The starting design is a 92-residue helical minibinder that lies across two helices and a long loop of its target, archaeal translation initiation factor IF-2 subunit beta. All structures and binding outcomes here are computational predictions, and none comes from an assay.

Target sequence: MKSYEELLKKAKEQLPEVASEKARFEIPVFESFIQGSETIISNFVEVANKVERDPAHLQKFILSEAGTSGTLSGQRLTFKGNKTPKFLNLKLSDYYKAFVACKQCDLPDTILNEGDDSAELKCKACGTNYMVKVL

Starting binder sequence: PPKFDKERVRELLNFANRILEDDKFSSYEFIEDLYDFFEAYADQDEPLEEFVESLMRQMVYYRYSPSEKRKRRIVRNVAEAVRELLEFLLAQ

Backbone model:
Amino acid sequence: MKSYEELLKKAKEQLPEVASEKARFEIPVFESFIQGSETIISNFVEVANKVERDPAHLQKFILSEAGTSGTLSGQRLTFKGNKTPKFLNLKLSDYYKAFVACKQCDLPDTILNEGDDSAELKCKACGTNYMVKVL
Amino acid sequence: PPKFDKERVRELLNFANRILEDDKFSSYEFIEDLYDFFEAYADQDEPLEEFVESLMRQMVYYRYSPSEKRKRRIVRNVAEAVRELLEFLLAQ
């Protein structure tokens, strides 16, 4: 008979670690915890690097969605307020859809070009380019 | 293993079975309920913490998905992955 641990491992192994069969790309997940009245995202910069975006741009999005201010130090983003890993990771998926994945082909091979009052997403895979929200 | 709430396990198993037995039925709520249930126990068991992270990834993939077909596949895959585990937990 299989044990709890074997069945848990089997279930985990059956869940895909990549978002799309077209591209072998794993959307990273924030690792976060609440300490007192603050939330810490311990791998914030690593996540930004994996989606190939400026940590400052991701930070602006996350802090706006959390309705607060925060400090980036080392790999960590710390901000006031208690936000769950579920909240933060669903906001990360919103960021990915808005600023990383190409709206035409769904591939993450994109470049974000920020100007003073404009932002453009250019897809290296299909050549589509379009304007996105300015943070 | 944690002492899981058997009534909730039964509810989740019924939900999974409905998804797997009716190909016109799919619900993001299943993944979210499953995540919320296991997350409540995750600090008691390190392998469970890893599984909960995998469920988080499925919620993220669902939300980012551009099509309803892909969304339904994610829900069905999660139900398929956990059915045997839920059956085991209910039998304990």
């Amino acid at each position: 008979m299989k044990s709890y641990e074997e069945l848990l491992k089997k279930a985990k192994e059956q869940l895909p670690e990549v978002a799309s069969e077209k591209a072998r790309f794993e959307i990273p997940v924030f690792e976060s915890f609440i300490q007192g009245s603050e939330t810490i995202i311990s791998n914030f910069v690593e996540v930004a690097n994996k989606v190939e975006r400026d940590p400052a741009h991701l930070q602006k999005f996350i802090l706006s969605e959390a309705g607060t201010s925060g400090t980036l130090s080392g790999q960590r983003l710390t901000f006031k307020g208690n936000k769950t890993p579920k909240f933060l990771n669903l906001k990360l998926s919103d960021y990915y859809k808005a600023f990383v994945a190409c709206k035409q082909c769904d591939l993450p091979d994109t470049i974000l070009n920020e100007g003073d009052d404009s932002a453009e997403l250019k897809c290296k895979a299909c050549g589509t380019n379009y304007m996105v929200k300015v943070l | 293993p944690p002492k899981f709430d058997k009534e909730r396990v039964r509810e989740l198993l019924n939900f999974a079975n409905r998804i797997l037995e009716d190909d016109k039925f799919s619900s993001y709520e299943f993944i979210e309920d499953l995540y919320d249930f296991f997350e409540a126990y995750a600090d008691q068991d390190e392998p469970l913490e890893e599984f909960v992270e995998s469920l988080m990834r499925q919620m993220v993939y669902y939300r980012y998905s551009p099509s309803e077909k892909r969304k339904r596949r994610i829900v069905r895959n999660v139900a398929e992955a956990v059915r045997e585990l839920l059956e085991f937990l209910l039998a304990q």

Binder Leu48, Phe51, Leu85, Phe88 and Leu89 form a hydrophobic face against the target helix bearing Tyr4, Leu7 and Leu8. Binder residues 56 to 64 reach the target loop from Leu15 to Val29 and the helix from Pro85 to Tyr96. Binder Glu32 and Asp36 form salt bridges with target Lys86. Each round alters the incumbent, the best design so far, and is compared with it.

In round 1, Phe51 to Leu is predicted to leave binding about the same as the incumbent's. Phe51, in the binder's third helix, rests against target Leu8, Ala11 and Lys12. Leucine keeps Leu8 and Ala11 but loses Lys12, and binder Arg57 gives up some contact with the target loop. A smaller hydrophobic side chain appears sufficient here, but Phe51 stays.

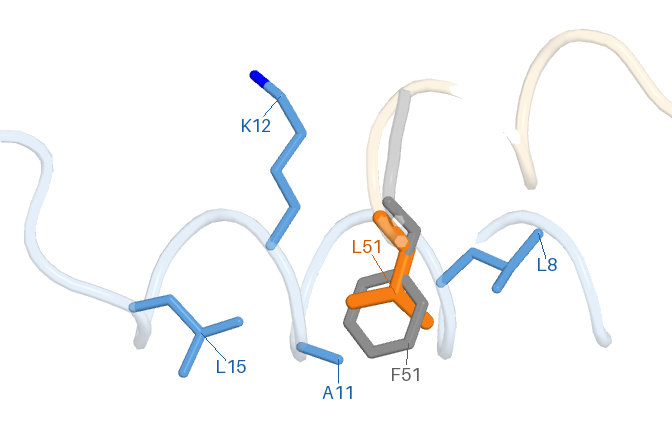
Phe51 to Leu beside target Leu8, Ala11, Lys12 and Leu15, with the old side chain in gray, the new one in orange and target residues in blue. The close-ups each come from a single predicted structure, whose polar contacts are dashed; the text follows the consensus of the predictions, so the two can differ.

In round 2 the replacement is Tyr64 to Glu, and predicted binding weakens. The tyrosine, late in the third helix, lies against target Ala19, Ile27 and Tyr96. Glutamate retains the latter two but loses Ala19, while binder Arg63 gains a hydrogen bond to target Ser93. The likely cost is the exchange of an aromatic ring for a charge on a largely nonpolar patch. Tyr64 is kept.

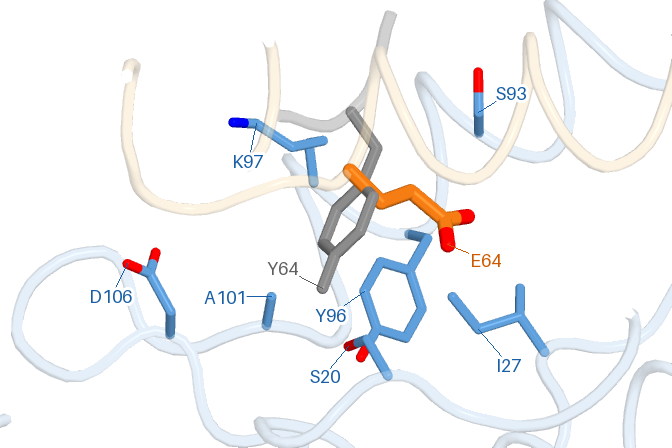
Tyr64 to Glu, with target residues including Ile27, Ser93 and Tyr96.

Round 3 tests Pro47 to Asn, which is computed to be roughly neutral for binding. This third-helix proline only grazes target Leu8, and asparagine comes just within reach of Glu5 and Leu8. Neither engages the target firmly, and the incumbent stands.

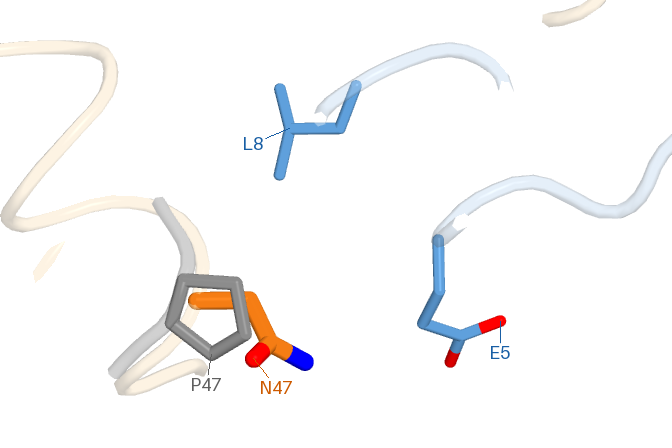
Pro47 to Asn near target Glu5 and Leu8.

In round 4, the modelled Leu85 to Ile variant binds about as favorably as the incumbent. Leu85, in the fourth helix, meets target Tyr4, Leu7 and Leu8. The differently branched isoleucine loses Leu8, while binder Pro47 settles against target Glu5. Preserved hydrophobic character probably explains the tolerance. The replacement is not adopted.

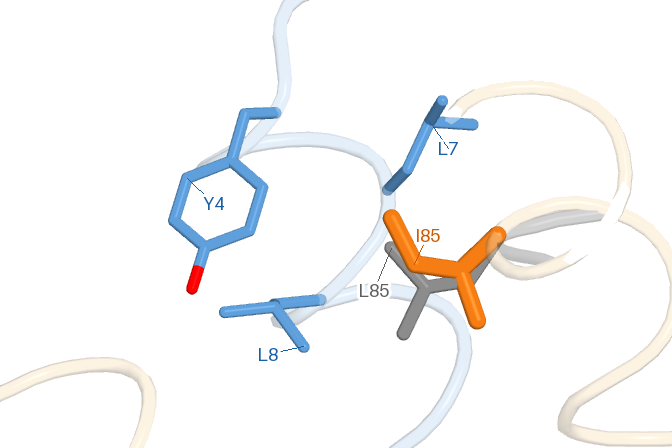
Leu85 to Ile beside target Tyr4, Leu7 and Leu8.

In round 5, Arg57 to Met is predicted to make a far better binder. The arginine, in the third helix, contacts target Val29, forms a salt bridge with Glu26 and donates a hydrogen bond to the Ile27 backbone. Methionine keeps only Val29. The neighboring binder residues also shift: Tyr64 gains target Phe25 and Pro28, Arg63 hydrogen-bonds to Ser93, and Val60 loses Ile27, Asn89 and Ser93.

The contacts alone do not explain so large a gain. One possibility is that arginine's polar bonds fail to repay the cost of shedding water, whereas a flexible, uncharged methionine suits the valine and lets the helix reseat. The Met57 design becomes the incumbent.

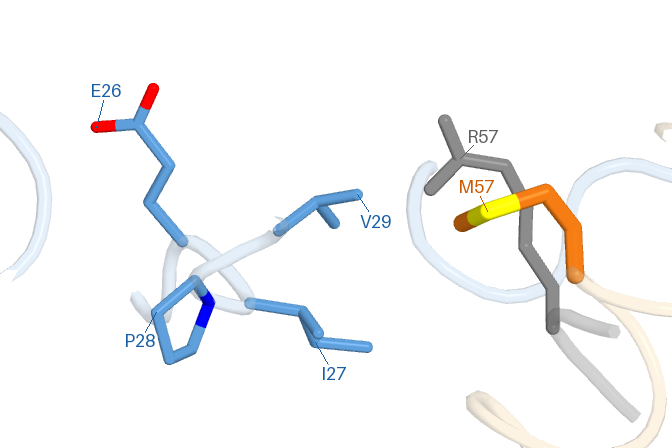
Arg57 to Met beside target Glu26, Ile27, Pro28 and Val29.

Round 6 brings Pro47 to Leu, with predicted binding essentially unchanged. Where proline merely brushes target Leu8, leucine lies against Glu5, Leu8 and Lys9. The added contact may count for little because it is at the rim of the interface and partly involves charged residues. Pro47 remains.

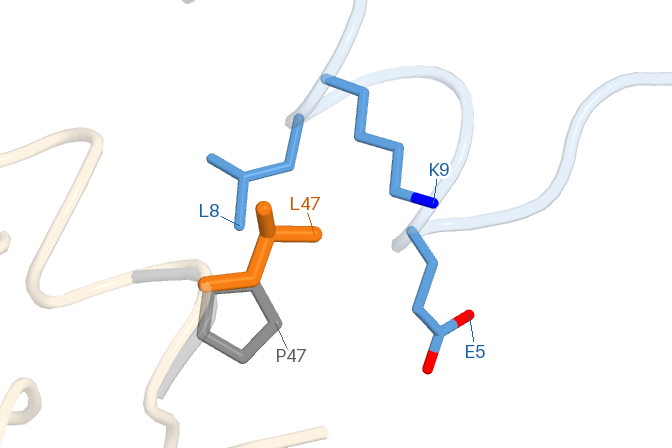
Pro47 to Leu beside target Glu5, Leu8 and Lys9.

Round 7 pairs Ser65 to Ala with Pro66 to Ser, which together are predicted to help binding. Both sit in the loop after the binder's third helix, and neither has a steady target contact in the incumbent. Ala65 only skims target Glu21, but Ser66 hydrogen-bonds to it through both backbone and side chain. Proline has no amide hydrogen to donate, so replacing it plausibly gives the loop a new anchor. The contribution of each replacement is not separated, and both are carried forward.

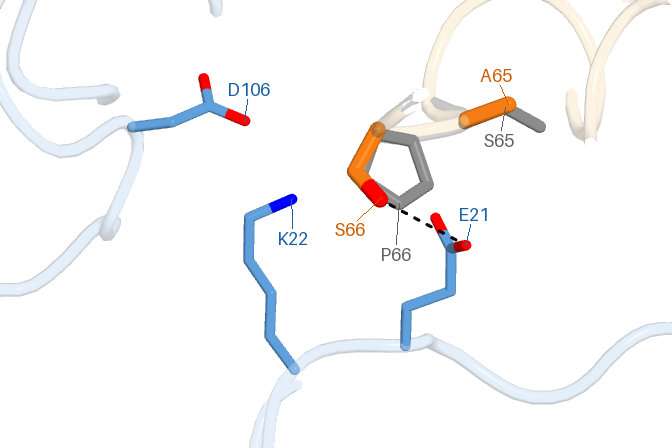
Ser65 to Ala and Pro66 to Ser, with target Glu21, Lys22 and Asp106.

In round 8, the Pro1 to Met variant is modelled to bind about as well as the incumbent. Either residue rests on target Tyr4 from the binder's N-terminus, although binder Leu85 loses target Leu8 in the variant. The chain end seems to gain nothing from a longer side chain, and Pro1 is retained.

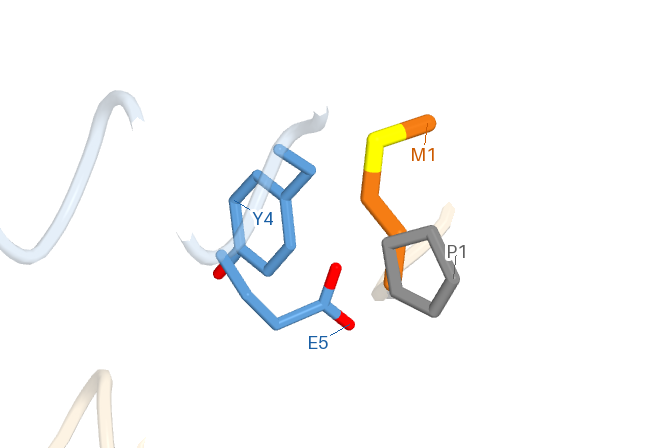
Pro1 to Met near target Tyr4 and Glu5.

In round 9, Ser54 to Ala with Lys69 to Ala is predicted to leave binding much as it was. Position 54, in the third helix, makes only slight contact with target Lys12 and Leu15 as either residue. Position 69, in the fourth, has no steady contact before or after. Neither the hydroxyl nor the charge appears important, and the incumbent is unchanged.

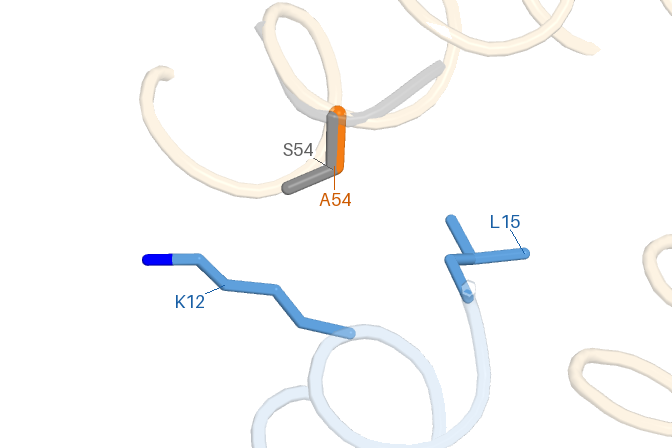
Ser54 to Ala near target Lys12 and Leu15.

Round 10 combines Pro1 to Met and Pro47 to Leu, and computed binding stays about level. Met1 takes over proline's contact with target Tyr4, and Leu47 again reaches Glu5, Leu8 and Lys9. These peripheral replacements offer no more together than apart, and neither is kept.

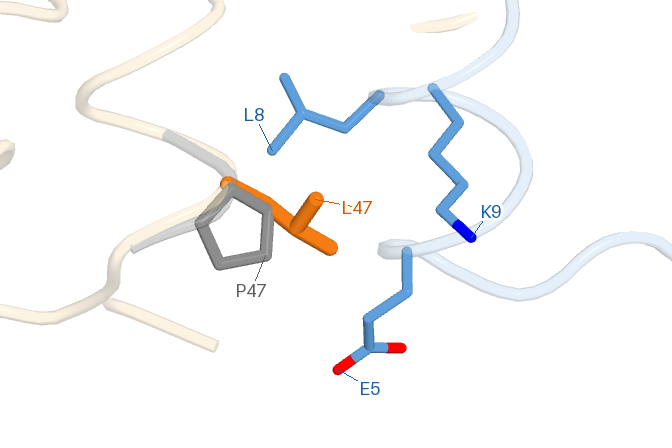
Pro47 to Leu with target Glu5, Leu8 and Lys9.

In round 11, Ser66 to Ala with Glu80 to Lys is predicted to be close to neutral. Ala66 loses the side-chain hydrogen bond to target Glu21 but preserves the backbone one. Position 80, in the fourth helix, only grazes target Gln14 with either charge. Unless the replacements offset each other, the serine hydroxyl is dispensable, consistent with the backbone bond mattering more. The incumbent stands.

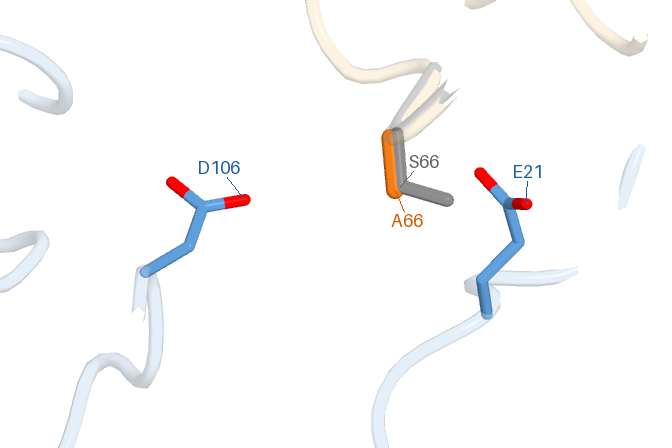
Ser66 to Ala, with target Glu21 and Asp106.

In round 12, the modelled Leu89 to Arg variant binds less favorably than the incumbent. Leu89, near the end of the fourth helix, helps enclose target Tyr4. Arginine hardly reaches that ring, and a new contact between binder Ala81 and target Ala11 does not make up the difference. A long, charged side chain probably fits this hydrophobic cluster poorly, and Leu89 stays.

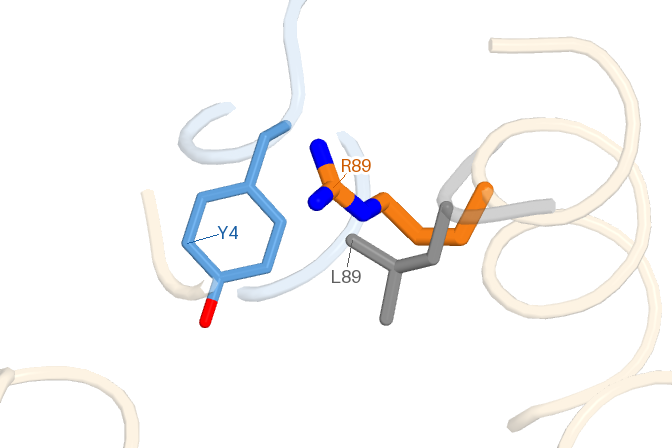
Leu89 to Arg beside target Tyr4.

In round 13, Glu50 to Lys with Leu85 to Lys is predicted to make a poorer binder. Glu50, in the third helix, has a salt bridge with target Lys12. Lys50 still touches that residue but now presents a like charge. Lys85 retains target Leu8 and loses Tyr4 and Leu7, bringing a charge to a position where isoleucine is tolerated. Either replacement could account for the decline, and both are discarded.

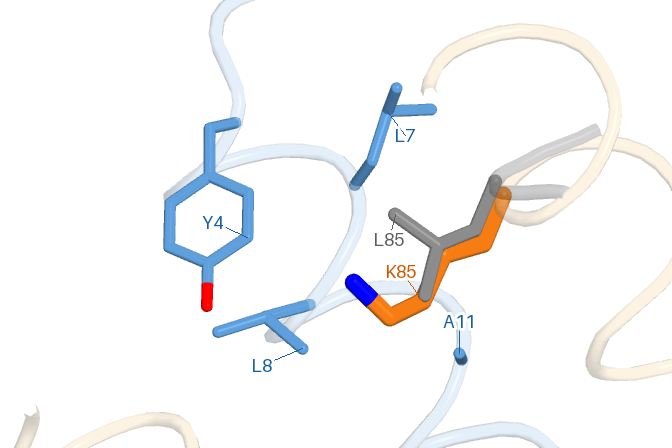
Leu85 to Lys near target Tyr4, Leu7, Leu8 and Ala11.

Round 14 returns to Pro47 to Leu alone, and predicted binding is about the same as the incumbent's. Leucine once more turns a glancing contact with target Leu8 into fuller contact with Glu5, Leu8 and Lys9. As before, covering this rim brings no evident benefit, and proline is retained.

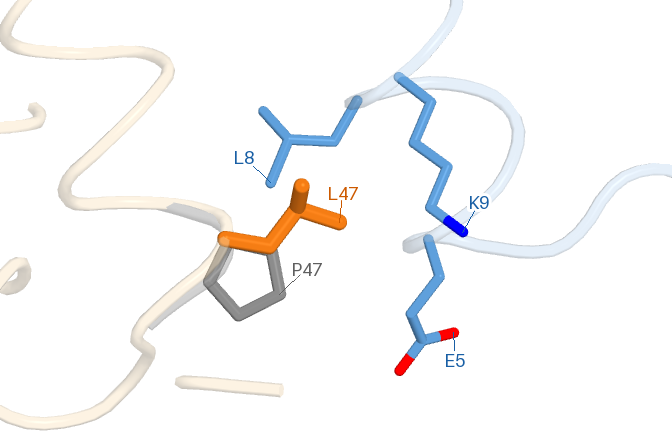
Pro47 to Leu alongside target Glu5, Leu8 and Lys9.

Round 15 tests Glu80 to Asp, which is computed to have little effect on binding. The shorter acid keeps the charge but gives up a marginal contact with target Gln14. Position 80 appears to lie outside the working interface, and Glu80 remains.

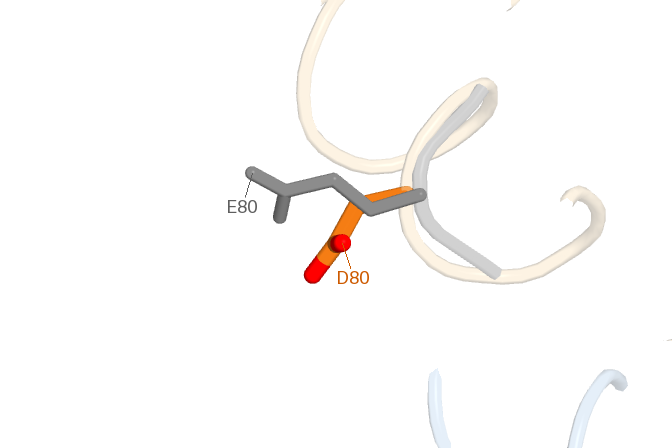
Glu80 to Asp, with no target residue close enough to be drawn.

In round 16, the variant carrying Met57 to Tyr and Gln58 to Glu is modelled to bind far less favorably than the incumbent. Tyr57 keeps target Val29 and adds Arg24. Glu58 still touches target Leu15 but loses glutamine's hydrogen bond to the Pro16 backbone, since a carboxylate cannot donate to a carbonyl. Elsewhere, binder Phe51 loses target Leu15, binder Tyr61 loses Val18, and the Ser66 backbone bond to Glu21 disappears.

These losses suggest a looser hold along the target loop. The rigid ring, the new charge or both may be responsible, and neither replacement is adopted.

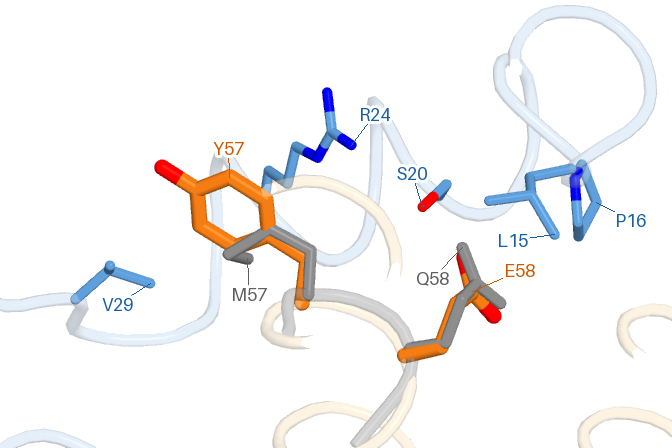
Met57 to Tyr and Gln58 to Glu, with target Leu15, Pro16, Ser20, Arg24 and Val29.

The best design overall is the one from round 7, carrying Arg57 to Met, Ser65 to Ala and Pro66 to Ser. It is predicted to bind far better than the starting design, and its interface is modelled with confidence.

Final binder sequence: PPKFDKERVRELLNFANRILEDDKFSSYEFIEDLYDFFEAYADQDEPLEEFVESLMMQMVYYRYASSEKRKRRIVRNVAEAVRELLEFLLAQ

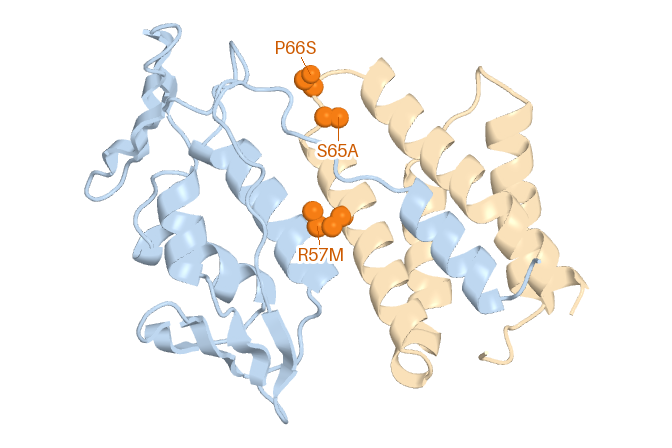
The final complex, with the target in pale blue, the binder in pale orange and side chains that differ from the start as orange spheres.

Against target Tyr4, Leu7, Leu8 and Ala11, the predictions favor a hydrophobic binder face that includes positions 51, 85 and 89, with some latitude in shape at 51 and 85. Along the target loop, they favor flexible, uncharged methionine at 57 beside Val29 and aromatic tyrosine at 64 against Ile27 and Tyr96. Less directly, they support glutamine at 58 as a donor to the Pro16 backbone and a residue with a free backbone amide at 66 facing Glu21.

The final model also pairs binder Glu32 and Asp36 with target Lys86, Glu50 with Lys12, Arg63 with Asp94, Arg70 with Glu21, and Glu84 with Lys2 and Lys10, though none of these salt bridges is tested alone. Binder positions 1, 47, 54, 69 and 80 tolerate the replacements tried but offer no gain. The predictions argue against arginine at 57 or 89, glutamate at 64, lysines at 50 and 85 together, and Tyr57 combined with Glu58. Overall, they favor nonpolar side chains on this target's nonpolar patches, even at the price of a salt bridge.